Shaping a minibinder for a Paenibacillus DUF4279 protein

A tyrosine on one of the target's strands gives this site its most distinctive feature, offering a binder both an aromatic ring to lean on and a backbone to hydrogen-bond with. The target is a DUF4279 domain-containing protein from Paenibacillus, and the sequence used may represent just one domain of it.

Target sequence: MAYFCLFGDEFDPNHVTSILRIEPTNTAYKGDIINKKHRIKETSWTLGTDYEESLDVNHQLIKVVDMIRNKAKEINSIRIEHQLRIKFFIVIRIEEGKTPALYFDSDFIEFANMIHAEIDVDLYANPYNDEKLE

The starting minibinder has 92 residues, with an N-terminal loop followed by four helices: GPPPAPRPGRHLVELVEIARADVEAAPEEDLPDQANLVLYILRHMEGLPPLFKRMKAELEAAVRSGRGIRETMRRILRAMRKFFELGGIRVQ

This is the structural model for those sequences.
Amino acid sequence: MAYFCLFGDEFDPNHVTSILRIEPTNTAYKGDIINKKHRIKETSWTLGTDYEESLDVNHQLIKVVDMIRNKAKEINSIRIEHQLRIKFFIVIRIEEGKTPALYFDSDFIEFANMIHAEIDVDLYANPYNDEKLE
Amino acid sequence: GPPPAPRPGRHLVELVEIARADVEAAPEEDLPDQANLVLYILRHMEGLPPLFKRMKAELEAAVRSGRGIRETMRRILRAMRKFFELGGIRVQ
Repeated sequence: MAYFCLFGDEFDPNHVTSILRIEPTNTAYKGDIINKKHRIKETSWTLGTDYEESLDVNHQLIKVVDMIRNKAKEINSIRIEHQLRIKFFIVIRIEEGKTPALYFDSDFIEFANMIHAEIDVDLYANPYNDEKLE
Repeated sequence: GPPPAPRPGRHLVELVEIARADVEAAPEEDLPDQANLVLYILRHMEGLPPLFKRMKAELEAAVRSGRGIRETMRRILRAMRKFFELGGIRVQ
């Protein structure tokens, strides 16, 4: 899975949607209740690929980047105005003997740098099928 | 720095450990409230093994009936822990 996220304390995700003209896959609001003891810690606007994941995480990343590639000016304006952090999240599930390549080409690196984005990678080398997790 | 926001990946492991402790400490009347935290974690895990989609439905049913809530949460959190213990640690 790959997704792009803007997050921070003081912004309205609906404003991001209206400026970028892109529907997010997920939003959350700081302070929203999870239960009596826990609340959402930061507001976020997230754009990812659908649950129908390809076998190639690099292709998923390209899909997300293509949706926002021409929006760098708008993204930077929102980031600076609200002092937001920006991340690309990459989630890889490694199955036995099938280690995918993960690579970042110069165009991606340049774009991520232009919008001050960090890259955060989660790797799961999980050999279990569902039956063994129960 | 600020505490990490609940998100898919490494931060879910921290929530799972908190939820495990909370489930064991909670009185019976608080179990539906504790289930909201486990359901929150499950919502971020539905795209990982299909098992967690089924487990989310099981916990929702237990909350609706008021029966077996603690036992269901224990099974789910154990499965989550196994999933993360066998998964690789994130790379930054």

All structures and binding effects described here come from computational prediction, and none from laboratory measurement.

In the starting model, that tyrosine, Tyr124, meets the binder's Gly9, Phe83 and Phe84. Binder helices 1 and 2 engage a target loop running from Ile34 to Ile40, while helices 3 and 4 meet the target's tail around Leu133 and Glu134. Each variant is made from the current lead and compared with it, beginning with the starting design.

1. Q: What does Ala5→His do in the binder's N-terminal loop? A: Predicted binding is about the same. Neither alanine nor histidine holds a steady contact with the target, so the ring appears to find no useful partner, even though the binder shifts its pose. The starting design remains the current lead.

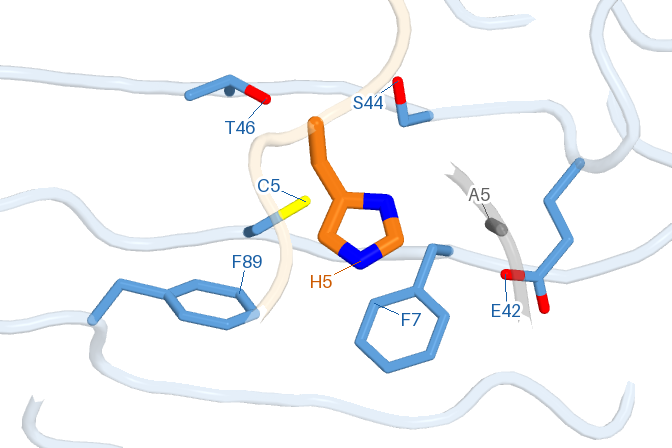
Ala5→His near target Cys5, Thr46 and Phe89, with the old binder laid onto the new pose, the old side chain gray, the new one orange and target residues blue. In every panel, a dashed line is a polar contact in that particular model; only those that persist from model to model count as bonds in the text.

2. Q: How does Asp33→Gln in helix 2 fare? A: It underperforms by a wide margin in silico and is dropped. The aspartate rests against target Asn35 and Lys36, hydrogen-bonding to the Lys36 backbone and, through its own backbone, to Asn35. With glutamine, no reliable binding arrangement emerges. A short, negative side chain probably suits this lysine-rich loop better than a longer, neutral one.

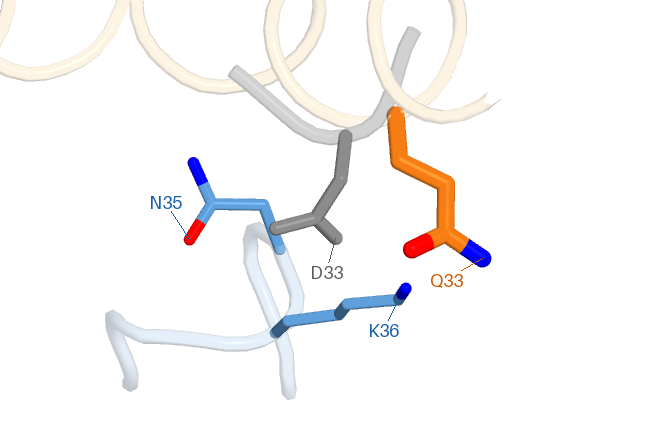
Asp33→Gln beside target Asn35 and Lys36.

3. Q: What follows from Pro49→His, in the loop between helices 2 and 3? A: Predicted binding is stronger, and this variant becomes the current lead. Proline only grazes target Arg93, Asp130 and Leu133, whereas histidine hydrogen-bonds to Asp130 and lies against Leu133. A ring that can donate a hydrogen bond plausibly suits this mixed acidic and nonpolar tail. Elsewhere, binder Pro6 gains contact with target Phe89, while binder Leu51 and Leu86 lose their packing against Asp130 and Tyr128, respectively.

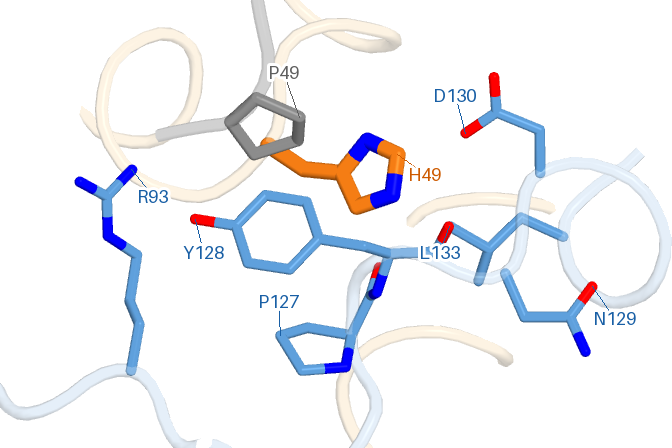
Pro49→His among target Arg93, Tyr128, Asp130 and Leu133.

4. Q: What is the effect of Leu37→Pro in helix 2? A: Predicted binding is far weaker, so leucine stays. It normally nestles against target Ile34 and His38, and with proline the binder cannot be placed with confidence. Proline lacks both leucine's reach and the backbone NH that a helix uses, so it may remove the packing and distort helix 2 at once.

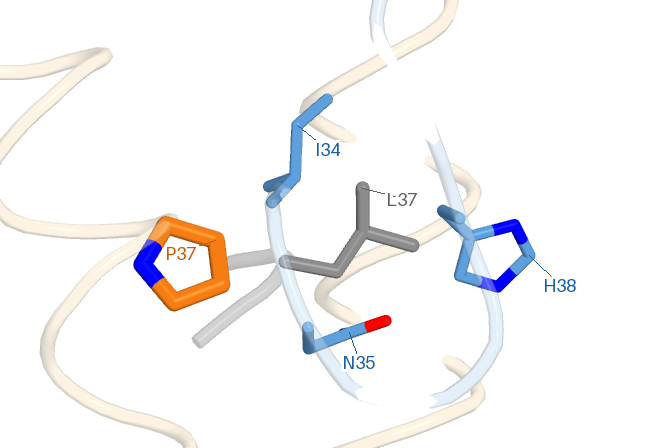
Leu37→Pro with target Ile34, Asn35 and His38.

5. Q: How does Tyr40→Ile, further along helix 2, compare? A: This variant underperforms heavily in silico and is set aside. The binder's tyrosine spans the target's Ile34 and Ile40, but its replacement reaches only Ile34. Binder Asp33 also loses its backbone hydrogen bond to target Asn35, and new contacts from binder Ile18, Asp30 and Asn36 do not compensate. Nonpolar character alone seems insufficient at this position.

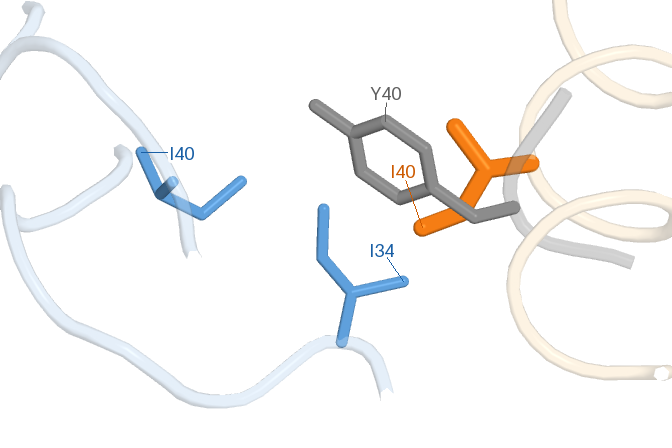
Binder Tyr40→Ile facing the target's Ile34 and Ile40.

6. Q: What happens with Pro3→Arg + Gly87→Asn, in the N-terminal loop and helix 4? A: The pair outperforms the current lead in silico, and both mutations are carried forward. Position 3 makes the same backbone hydrogen bond to target Asn26 with either residue. Gly87 only skims target Leu123 and Ala125, whereas asparagine sits against Tyr124 and hydrogen-bonds to the Ala125 backbone. Binder Leu48 and His49 also pick up target Asn126. An amide is a natural partner for exposed strand backbone, but this variant alone cannot divide the credit.

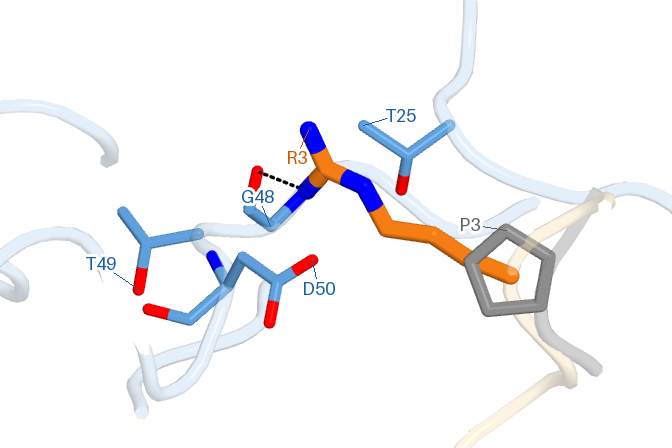
Pro3→Arg near target Thr25, Gly48, Thr49 and Asp50.

7. Q: What comes of Ala5→Leu + Leu86→Pro, in the same two regions? A: Predicted binding is much weaker, and neither is kept. The pose shifts, and position 5 trades a backbone hydrogen bond with target Asn26 for contacts with Ile34, His38 and Arg39. Binder Pro6 and Pro8 leave target Phe89. Position 86 gives up target Tyr128 and scarcely reaches Ala125. A redirected loop, a proline disturbing helix 4, or both could be responsible.

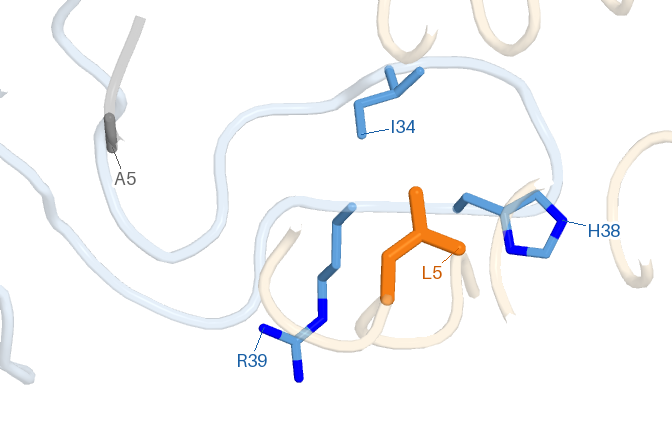
Ala5→Leu by target Ile34, His38 and Arg39, with the old binder superimposed on the new pose.

8. Q: How does Tyr40→Leu in helix 2 perform? A: It underperforms in silico, and tyrosine is retained. Both residues contact target Ile34, but binder Asp33 again loses its backbone hydrogen bond to Asn35. Since isoleucine and leucine share that loss, the broad tyrosine ring may help hold the target loop in position against the helix.

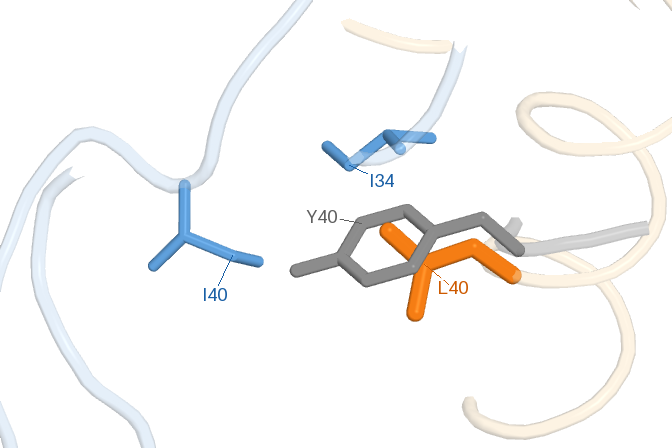
Binder Tyr40→Leu alongside the target's Ile34 and Ile40.

9. Q: What does Arg7→Ile do in the N-terminal loop? A: Predicted binding is stronger, making this the current lead. Both side chains merely brush target Phe89 and Asp122, so direct contacts do not explain the gain. Neighboring Pro6 adds packing against target Cys5, while the binder's Leu48 loses its bond to Asn126 and its Leu51 slips off Asp130. Exchanging a charged residue for a nonpolar one may change how the loop settles.

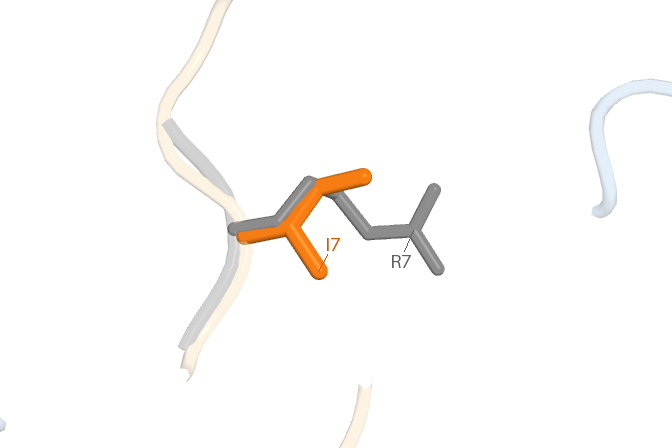
Arg7→Ile, with no target residue near enough to be drawn.

10. Q: What is the result of Pro6→Ile, one residue earlier? A: The variant underperforms in silico, so Pro6 stays. Proline fits against target Tyr3, Cys5 and Phe89, while isoleucine keeps the aromatic partners but misses Cys5. Binder Ala5 also comes away from target Asn26 and Thr46. The compact proline ring probably both fits this patch and restrains the surrounding backbone.

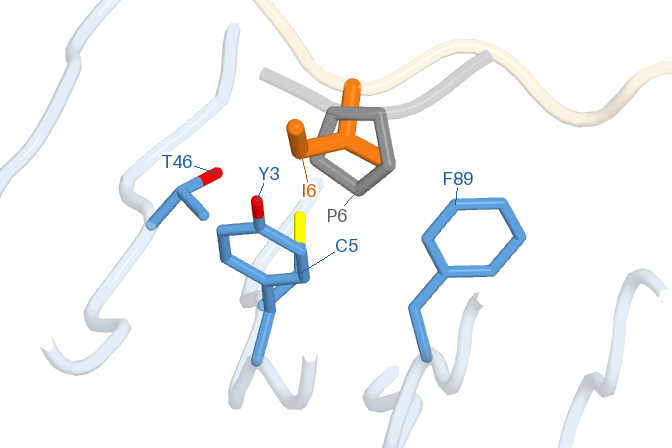
Pro6→Ile with target Tyr3, Cys5, Thr46 and Phe89.

11. Q: How does Ile7→Gln + Met55→Ala, in the N-terminal loop and helix 3, turn out? A: Predicted binding is weaker, and the current lead stands. Glutamine, like isoleucine, hardly meets target Phe89 and Asp122, and alanine loses methionine's faint contact with Glu134. The loop's contacts rearrange, with binder Pro6 losing target Cys5 and gaining Thr46. The cost could come from polarity at position 7 or lost bulk in helix 3, and the two cannot be separated here.

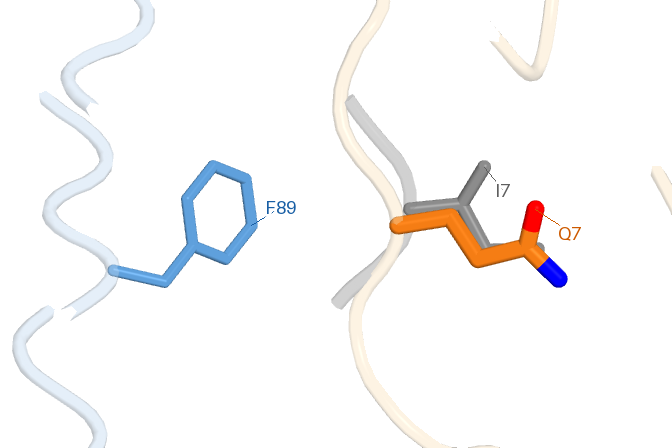
Ile7→Gln near target Phe89.

12. Q: What about Leu37→Val + Ala79→Gly, in helices 2 and 4? A: Together they underperform in silico and are not kept. Valine retains target His38 but contacts Asn35 in place of Ile34, giving up a nonpolar partner. Position 79 stays at the fringe of target Leu133. Shorter reach at position 37 may matter, although both new residues also favor helices less than those they replace.

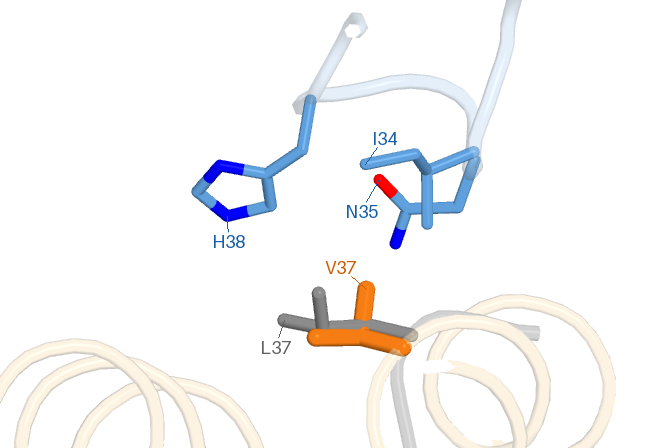
Leu37→Val beside target Ile34, Asn35 and His38.

13. Q: How does Pro8→Ile, just before helix 1, affect the design? A: Predicted binding is weaker, so the proline remains. Isoleucine preserves the contact with target Phe89 and also presses against Asp120. However, binder Arg10 loses its salt bridge to that aspartate, and binder Ala5 loses its packing with Asn26 and Thr46. Giving a carboxylate a nonpolar neighbor in place of a charged partner is likely a poor exchange.

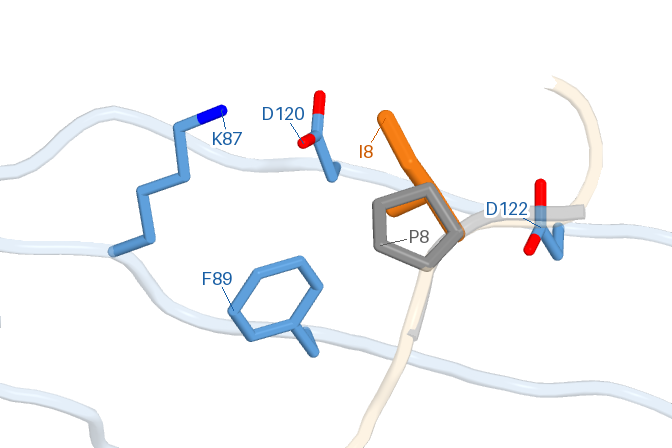
Pro8→Ile among target Lys87, Phe89, Asp120 and Asp122.

14. Q: What does Ile7→Met do in the N-terminal loop? A: It comes out roughly level in silico, and Ile7 is retained. Methionine has the same glancing contact with target Phe89 and Asp122. Because branched and unbranched nonpolar residues perform alike, exact shape seems less important here than being nonpolar or simply uncharged.

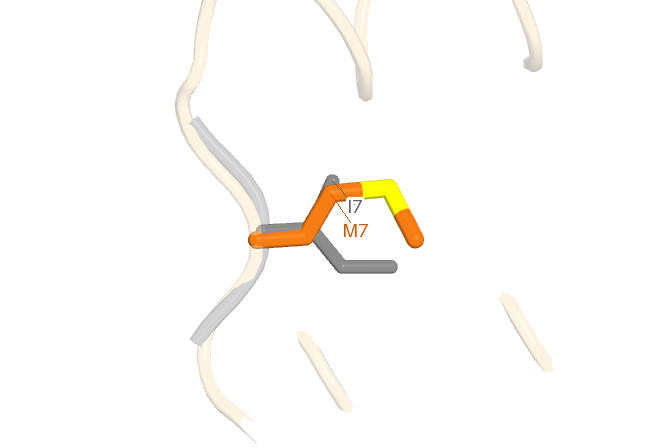
Ile7→Met, with no target residue within drawing distance.

15. Q: What follows from Asp33→Leu + Ala79→Ser, in helices 2 and 4? A: Predicted binding is far weaker, and both are discarded. Leucine still lies against target Asn35 and Lys36 but makes none of aspartate's hydrogen bonds. Serine adds a bond to the target's Leu133 backbone, and binder Gln34 and Asn36 form new bonds to the target loop, while binder Phe84 leaves Tyr124. Given the glutamine result, losing Asp33 is the likelier cause, though serine may contribute.

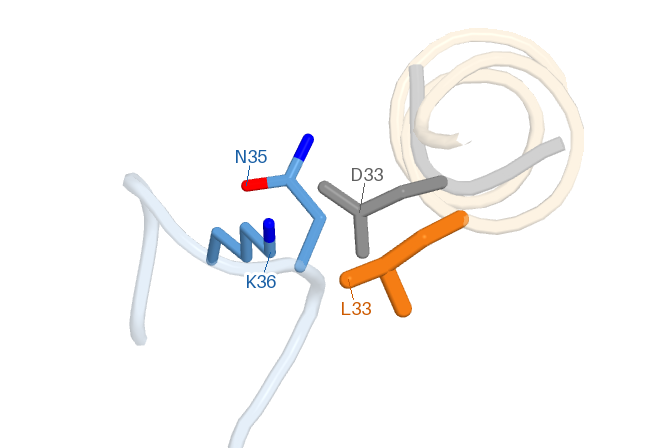
Asp33→Leu next to target Asn35 and Lys36.

16. Q: How does Ala5→Arg in the N-terminal loop compare? A: There is little change in predicted binding, and alanine stays. Arginine contacts target Cys5 instead of Asn26 and Thr46, while binder Pro6 loses its own contact with Cys5. The loop appears to redistribute its packing without a net benefit.

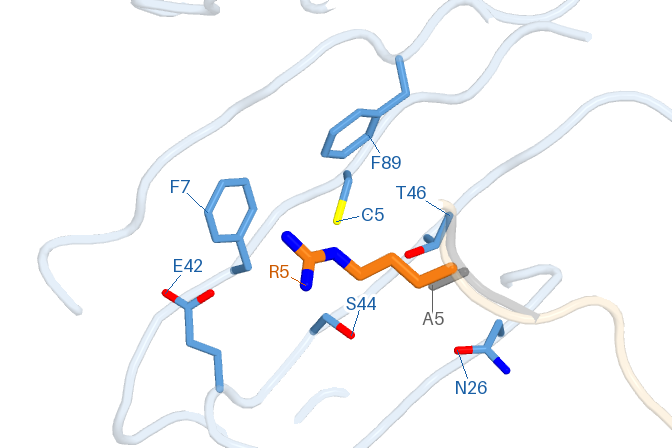
Binder Ala5→Arg near target Cys5, Asn26, Thr46 and Phe89.

17. Q: What is the effect of Pro2→Ser, at the binder's N-terminal tip? A: The variant roughly matches the current lead in silico and is not adopted. Proline lightly brushes target Thr25, and serine does the same at Asn26. Binder Lys82 loses a hydrogen bond to the target's Lys132 backbone at no evident cost. Position 2 seems too peripheral for this exchange to matter.

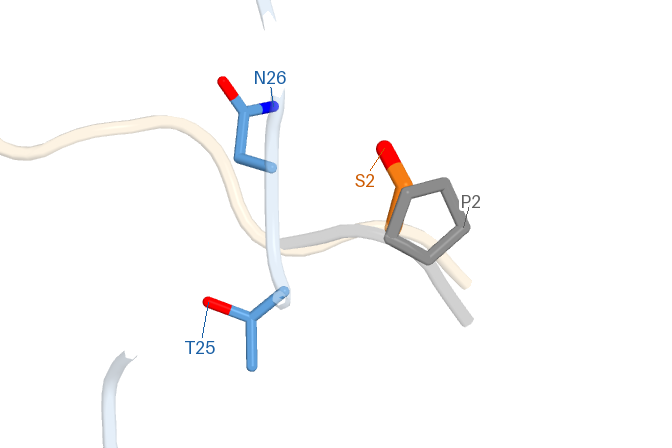
Pro2→Ser by target Thr25 and Asn26.

18. Q: What happens with Ile18→Thr + Asp22→Glu, both in helix 1? A: Predicted binding is essentially unchanged, and neither is carried forward. Position 18 stays at the edge of target His38. Glutamate keeps aspartate's hydrogen bond to His38 and adds packing there, but lacks the salt bridge to target Lys37. The gain and loss may offset each other.

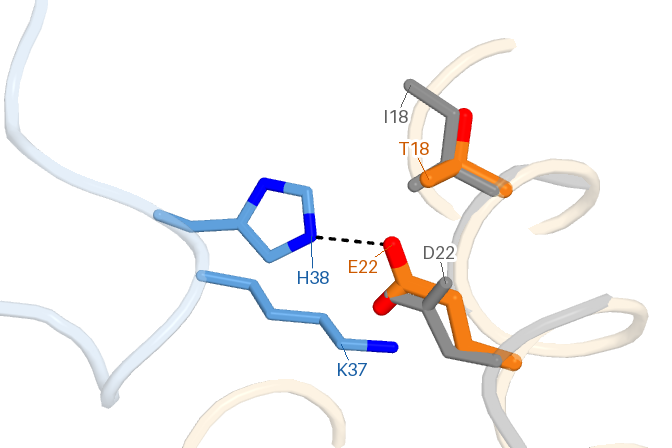
Ile18→Thr + Asp22→Glu with target Lys37 and His38.

19. Q: How does Arg3→Pro, restoring the starting residue in the N-terminal loop, fare? A: It performs about equally in silico, so Arg3 stays. Proline loses the backbone hydrogen bond to target Asn26 and only skirts Thr25 and Asn26. Since arginine can be removed at little cost, Asn87 probably supplies most of the benefit in variant 6.

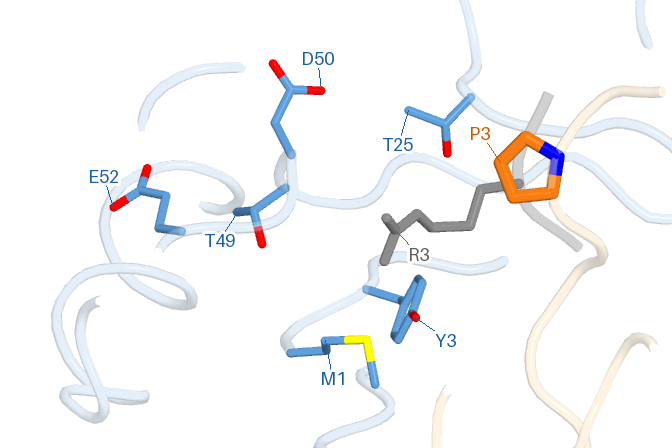
Binder Arg3→Pro near target Met1, Tyr3, Thr25 and Asp50.

The best design overall is variant 9, which carries Pro3→Arg + Arg7→Ile + Pro49→His + Gly87→Asn. Its predicted binding is far stronger than that of the starting design, and its interface is modelled with confidence.

Final sequence: GPRPAPIPGRHLVELVEIARADVEAAPEEDLPDQANLVLYILRHMEGLHPLFKRMKAELEAAVRSGRGIRETMRRILRAMRKFFELNGIRVQ

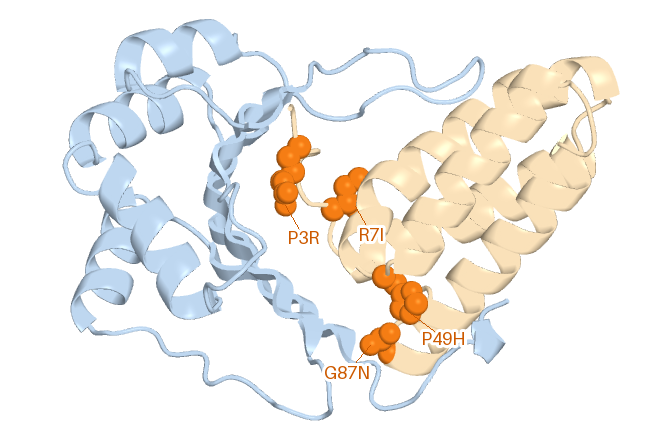
The whole final complex, with the target pale blue, the binder pale orange and side chains that differ from the start as orange spheres.

At the target's Ile34 to Ile40 loop, the predictions favor a short, hydrogen-bonding aspartate at binder position 33, a leucine at 37 and a broad tyrosine ring at 40. Acidic binder residues at 22 and 30 complement target Lys37 and Lys36, although the salt bridge from 22 appears replaceable.

Around target Tyr124, the favored design keeps Phe83 and Phe84 against the ring and adds an asparagine at 87 that reaches the adjacent backbone. The target's tail is served by a histidine at binder position 49, which bonds to Asp130 and rests against Leu133. Over target Tyr3, Cys5 and Phe89, the predictions prefer prolines at binder positions 6 and 8 with a nonpolar residue between them. Binder positions 2, 3 and 5 tolerate the single mutations tried.

The changes to avoid, according to the predictions, are replacing the binder's Asp33, shortening Leu37, exchanging Tyr40 for an aliphatic residue, giving up Pro6 or Pro8, and putting proline into the helices that face the target.